Mutating an antibody Fv against a bacterial toxin

Our target was a toxin from an uncultured bacterium, or possibly one domain of it. The site ran from a helical region near the N terminus, across a turn between strands, to a basic helix at the C terminus.

Target: MKYLDWDEKKNQKLISERGISFEEIKVAMESGKILDNFDHSNQTHYPGQKIMAVEINGYVYLVPYVEEKKKYFLKTIIPSRKATKKYLRR

Starting Fv: VH: EVQLVESGGGLVQPGGSLRLSCAASGLTLSSYSMRWVRQAPGKGLEWVSLIVISGTTVYADSVKGRFIISRHNSKNILYLQMNSLRAEDTAVYFCARQSGDGAADVWGQGTAVTVSA VL: DIQLTQSPSFLSASVGDRVTITCRASQGIDDEVAWYQQKPGRAPKLLIYAADFLQSGVPSRFSGSGSGTVFTLTISSLQPEDFATYYCQQAERIPWTFGQGTKLEIK

Folding the sequences together gives this model.
Amino acid sequence: MKYLDWDEKKNQKLISERGISFEEIKVAMESGKILDNFDHSNQTHYPGQKIMAVEINGYVYLVPYVEEKKKYFLKTIIPSRKATKKYLRR
Amino acid sequence: EVQLVESGGGLVQPGGSLRLSCAASGLTLSSYSMRWVRQAPGKGLEWVSLIVISGTTVYADSVKGRFIISRHNSKNILYLQMNSLRAEDTAVYFCARQSGDGAADVWGQGTAVTVSA
Amino acid sequence: DIQLTQSPSFLSASVGDRVTITCRASQGIDDEVAWYQQKPGRAPKLLIYAADFLQSGVPSRFSGSGSGTVFTLTISSLQPEDFATYYCQQAERIPWTFGQGTKLEIK
């Protein structure tokens, strides 16, 4: 897997507002907790954007990202009730 | 199996300092976001602080500038350094592991802090 | 900050009863609610997260519901070990806040 990168201002906002960080995504990915990976449904407006479904301690997050030559650039972290039910059969 | 055990509580005078410890077993603290939550006698629960995996810290306004959350990764211990203590800091202090969707799924049994002249 | 108000603050009930506790948020928090049980001198125990997900190891008589600003915890058939204080917590935004608690006592 290519290395992970992100906007650190966005990361600090996620931490201060929601208590979750891109480093938690990185640890989950390194622990084999990527459950799915798919293209953004709106490729007209978001060409090349993909989404990871990532499990963190019993809940699933959707992580939009852009794939670049050497890295995956993470855009944000979205908690998903639907993905949690779908992938964890809850 | 997964267990958190707090220690270091006690009686302290206003303006004093105290360091709480939270020893973890059955989990690696550096792989989780961790919280301190307190409960004043006969009162409800109040979130105090957070340390995320990167080591970034967040504090409730009531303790900001006075309390410092930290961890020692090789010892697997979480700390809360409490400075400039006030009577309103009197509480049982719990450490807790952050779980999915911002809940806390593992709690210690707490350590009591009394701030009194 | 998001305030959570629980109702009732105190409830007296008998074993076998169906009990419902309500948590109201001062602003919308989607489904970002957790419920905890706490017995005297003990740590809180997570029961429900994300409004209606049952925590592993928690009996199925506990259930949660709600979205937006109003959430409920239901115990379908009260057992002797369920007499405790119950707290809701919002997880939408820091600072994480708790309801004032609902004390459930034996009638």

Residues are numbered sequentially along each chain. Antibody residues carry VH or VL, and unprefixed residues are the toxin's. All structures and binding effects here were computed, and would take experiments to confirm. Each design was made from the best one so far, the template, and compared with it.

Design 1. We began with T to K at position 56 of VH, which was predicted to be very harmful. In CDR-H2, the threonine had rested against I15, but with lysine no reliable complex emerged. A long, charged side chain may have been a poor substitute beside that hydrophobic residue.

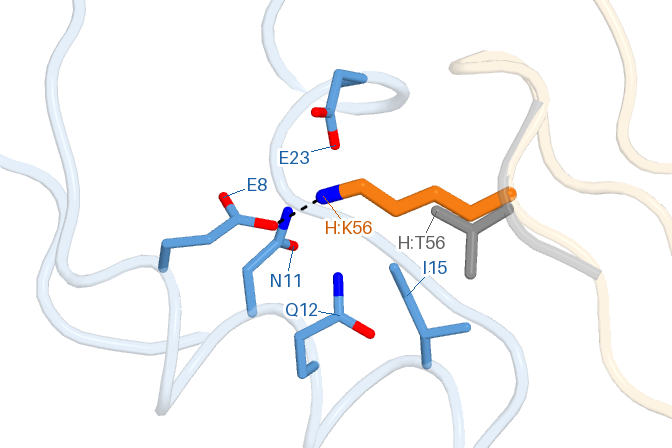
VH T to K at position 56 near Q12, I15 and E23, with the old side chain gray, the new one orange and the toxin's residues blue. Dashes in these pictures mark polar contacts in a single prediction; only those that persist from model to model count as bonds in the text.

Design 2. Changing R to F at position 97 and S to R at 99 in VH, with E to R at 92 and I to F at 94 in VL, was predicted to be severely harmful. VL I94, in CDR-L3, had lain against S16 and E17, sharing a backbone hydrogen bond with E17; the others only grazed the toxin. With no dependable model of the complex, we could not assign blame.

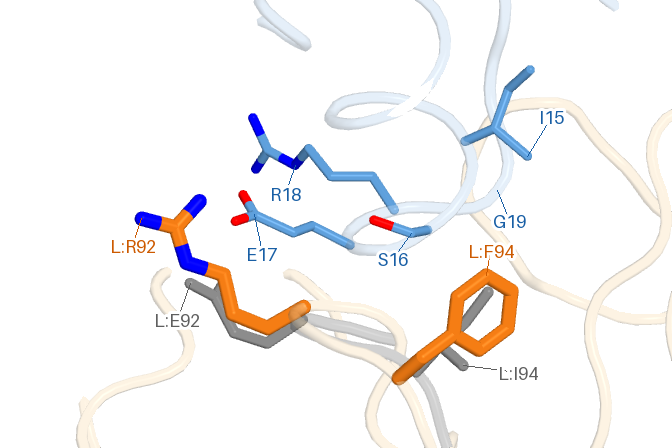
VL I to F at position 94 and E to R at 92, near S16, E17 and R18.

Design 3. For D to L at position 105 of VH, the prediction was strongly harmful. This CDR-H3 aspartate had hydrogen-bonded to N57, which a leucine side chain cannot do. The variant could not be placed with confidence, leaving the cause uncertain.

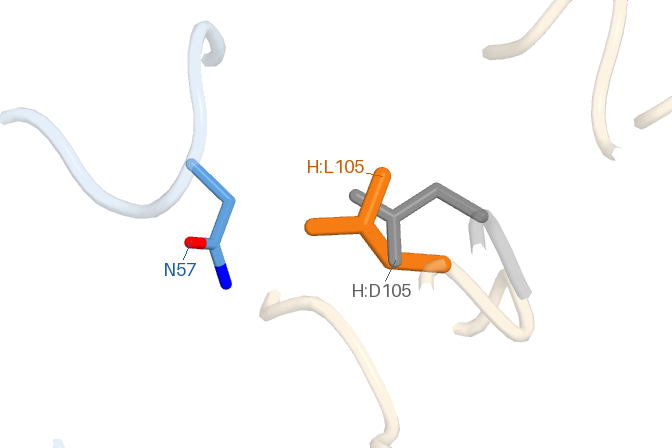
VH D to L at position 105, beside N57.

Design 4. F to L at position 53 of VL was predicted to be helpful. In CDR-L2, leucine kept the ring's contacts with Y59, R81, T84 and K85 but let go of R90. Meanwhile VL Y49 and the backbone of VL L54 gained hydrogen bonds to R89, and VL D52 settled against R81. The smaller side chain perhaps let this loop sit better on the helix. This became the template.

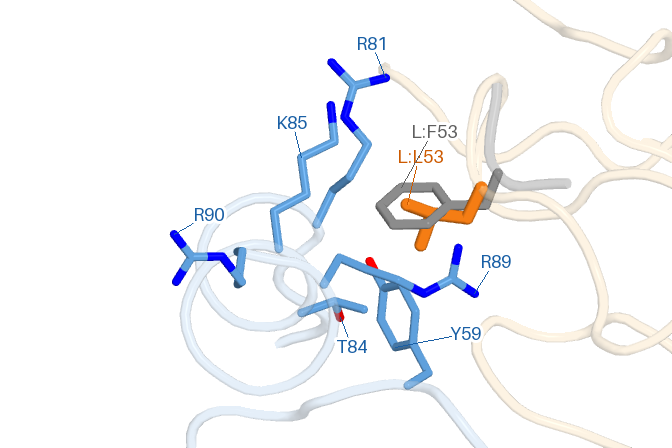
VL F to L at position 53, among Y59, R81, T84, K85, R89 and R90.

Design 5. Next came S to G at position 54 of VH, a mutation predicted to be helpful. Serine had pressed on E23, whereas glycine scarcely reached it, and VH D105 lost its hydrogen bond to N57. The contacts did not explain the gain, though glycine may have eased the CDR-H2 turn. Losing that bond was therefore unlikely to be the whole story in design 3. We carried the glycine forward.

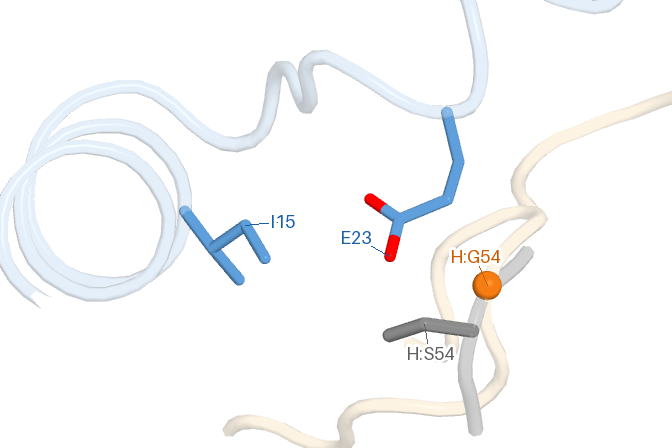
VH S to G at position 54, near I15 and E23.

Design 6. In VH, Y to N at position 32, V to T at 52, I to V at 53 and D to N at 101 were together predicted to be helpful. VH N32 largely gave up the tyrosine's contact with N57, VH T52 stayed on I15, and VH V53 touched E23 as well as E24. VH N101 preserved the contact with Y59 and the backbone hydrogen bond to Y61, so these needed no negative charge. VL Y49 also closed onto G58. No single mutation could take the credit, and all four entered the template.

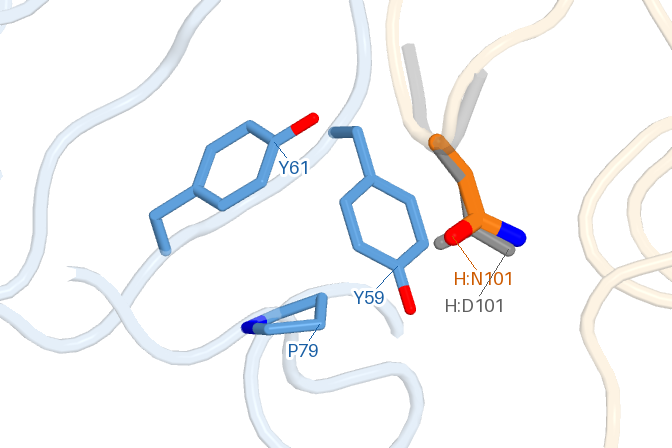
VH D to N at position 101, near Y59, Y61 and P79.

Design 7. G to D at position 100 of VH, joined in VL by Y to N at 49, A to V at 50 and R to K at 93, was predicted to be very harmful. No trustworthy complex formed. VH G100 had bonded to N57 backbone to backbone, framework residue VL Y49 had engaged G58, Y59 and R89, and VL A50 had nestled against Y59 and R81. VL R93 had only brushed E17. Crowding the small positions or losing the ring could each have mattered.

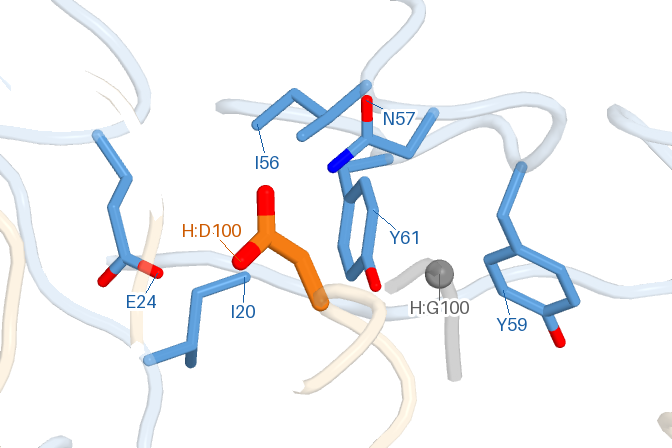
VH G to D at position 100, near I56, N57, Y59 and Y61.

Design 8. A severely harmful effect was predicted for S to N at position 33 and V to F at 53 in VH, plus L to G at 53 and I to N at 94 in VL. The VH pair had contacted E24, and enlarging them may have caused crowding. The VL pair had supplied hydrophobic bulk against Y59 and the helices. Lacking a credible complex, we could not separate these effects.

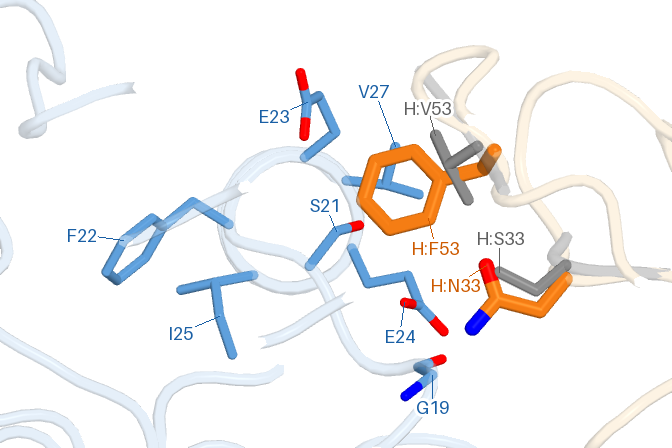
VH V to F at position 53 and S to N at 33, near E23, E24 and V27, with the variant laid onto the earlier design's pose.

Design 9. We combined G to S at position 100 and N to I at 101 in VH with L to E at 54 and E to D at 92 in VL; the predicted effect was markedly harmful. Positions VH 101 and VL 54 kept their backbone hydrogen bonds, but the shorter VL D92 lost the salt bridge to R18. VH S100 touched N57 and Y59, while VH Q98, VL Y49 and VL A50 lost contacts with N57, G58 and R81, respectively. The serine may have disturbed a close fit, but was not tested alone.

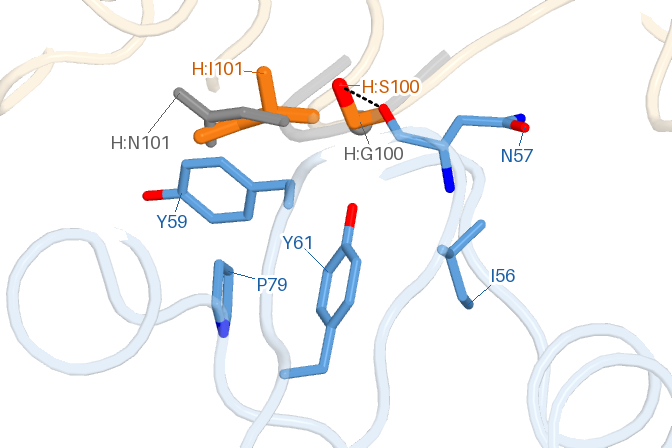
VH G to S at position 100 and N to I at 101, near N57, Y59 and Y61.

Design 10. S to N at position 31 of VH was predicted to be harmless. In CDR-H1, asparagine leaned on V27, which serine had hardly reached. That added contact brought no evident benefit, and the template stood.

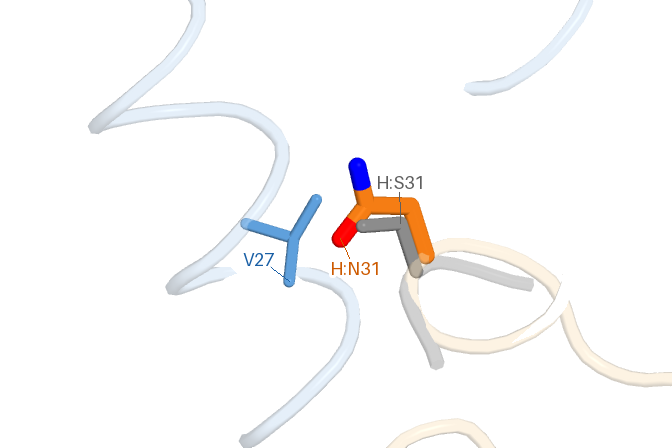
VH S to N at position 31, beside V27.

Design 11. S to G at position 33 and S to L at 99 in VH, with D to T at 52 and L to F at 53 in VL, were predicted to be highly harmful. VH G33 lost the hydrogen bond to E24, VH L99 pressed on N57, and VH N101 came away from Y59. VL F53 regained R90, while VL T52 hydrogen-bonded to R81 but gave up the salt bridges to R81 and K85. Removing an acid opposite this basic helix was a plausible cause, though unproven.

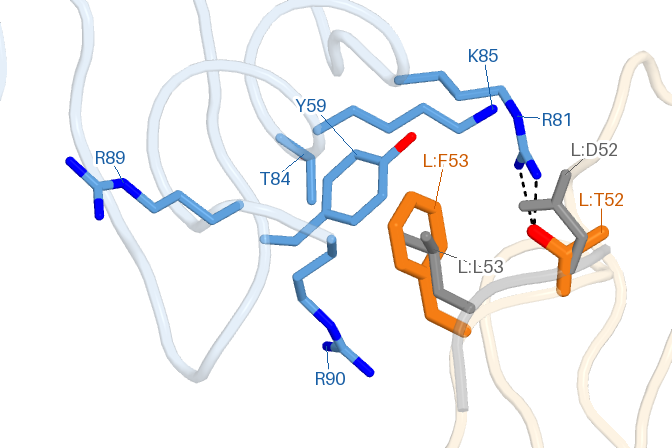
VL L to F at position 53 and D to T at 52, near Y59, R81, K85 and R90.

Design 12. R to K at position 97 and G to A at 102 in VH, alongside D to S at 31 and L to F at 53 in VL, came out as harmless in the prediction. Both VH positions stayed peripheral. VL S31 lost the salt bridge to R81, VL E32 lost its bridge to R18, and VL F53 traded Y59 for R90. Those bridges seemed dispensable here, and leucine's earlier advantage may have been offset or dependent on context. We kept the template.

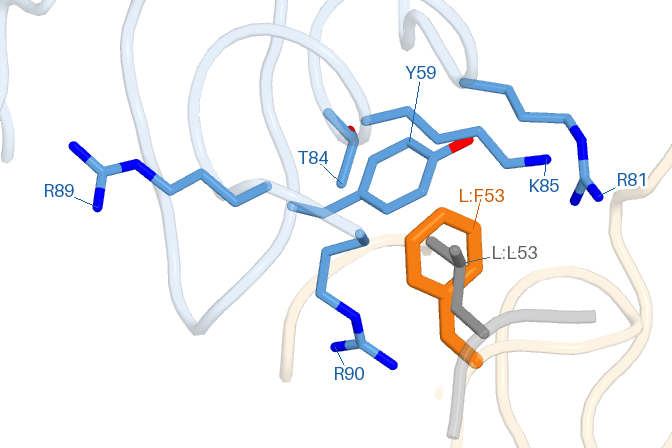
VL L to F at position 53, near Y59, R81, T84, K85 and R90.

Design 13. On its own, S to P at position 99 of VH was predicted to be harmful. Proline made fuller contact with N57, and VH G100 gained a backbone hydrogen bond to Y61. The VH Q98 bond to N57 and the VL E32 bridge to R18 disappeared, but design 12 had tolerated both losses. Proline's rigidity may instead have strained CDR-H3.

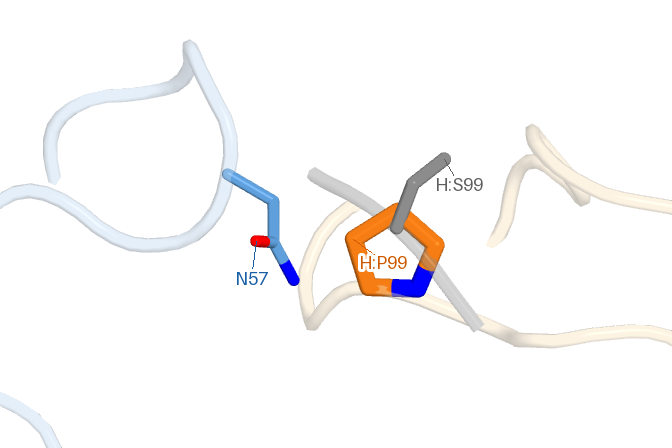
VH S to P at position 99, beside N57.

Design 14. Taken alone, S to G at position 33 of VH was predicted to be harmless. The serine's hydrogen bond to E24 vanished, but the backbone of VH V53 formed one, perhaps compensating. This mutation alone was thus unlikely to explain design 11. The template was unchanged.

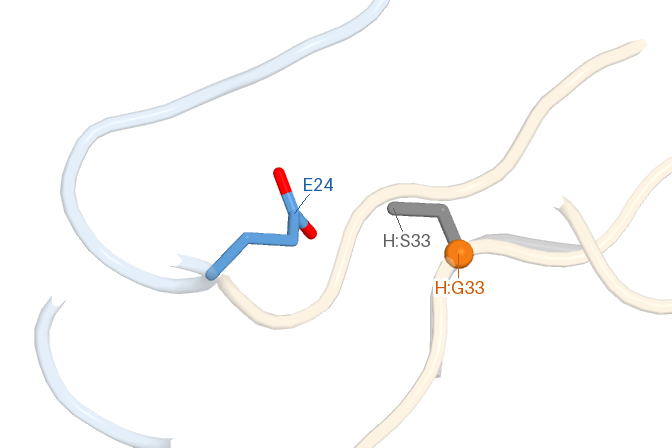
VH S to G at position 33, beside E24.

Design 15. I to H at position 94 of VL was predicted to be very harmful. Histidine retained the contacts with S16, E17 and R18, including the backbone hydrogen bond, yet VL Y49 slipped off G58 and VL L53 off R81. The local contacts did not explain so large a penalty; a change of shape here may have shifted the whole light chain.

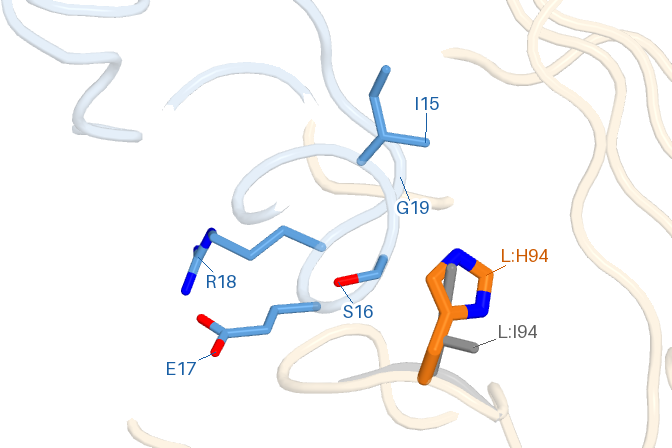
VL I to H at position 94, near S16, E17 and R18.

The best overall was design 6, predicted to bind far better than the starting Fv. It carried N32, T52, V53, G54 and N101 in VH, and L53 in VL.

Final Fv: VH: EVQLVESGGGLVQPGGSLRLSCAASGLTLSSNSMRWVRQAPGKGLEWVSLITVGGTTVYADSVKGRFIISRHNSKNILYLQMNSLRAEDTAVYFCARQSGNGAADVWGQGTAVTVSA VL: DIQLTQSPSFLSASVGDRVTITCRASQGIDDEVAWYQQKPGRAPKLLIYAADLLQSGVPSRFSGSGSGTVFTLTISSLQPEDFATYYCQQAERIPWTFGQGTKLEIK

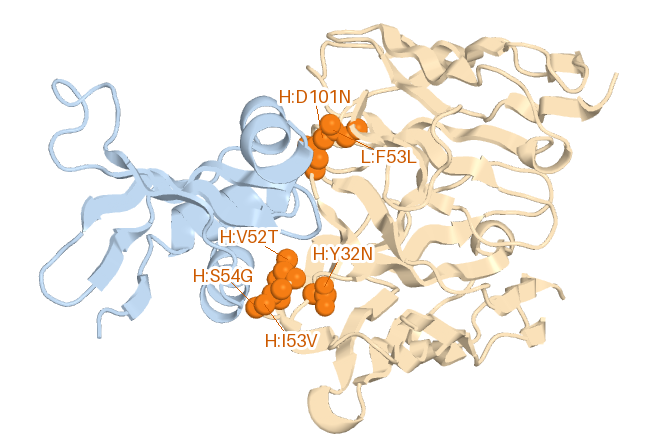
The final complex, with the toxin pale blue, the Fv pale orange and side chains that differ from the start as orange spheres.

So what did this toxin want? Along its basic helix, the predictions favored an acid at VL 52 facing R81 and K85, with tyrosine, alanine and leucine at VL 49, 50 and 53 around Y59. Of those, only the leucine was tested alone. At N57 through Y61, they favored backbone hydrogen bonds from a CDR-H3 with glutamine, serine, glycine and asparagine at VH 98 to 101, and aspartate retained at VH 105.

Around I15 through E24, they favored compact side chains at VH 52, 53 and 56, glycine at VH 54, and isoleucine at VL 94, with VH L50 and VL W96 covering G19 and VL E92 paired with R18. The clearest choices to avoid were lysine at VH 56, leucine at VH 105, proline at VH 99 and histidine at VL 94. More contact was no guarantee of better predicted binding, and the mutations we kept generally left side chains the same size or smaller.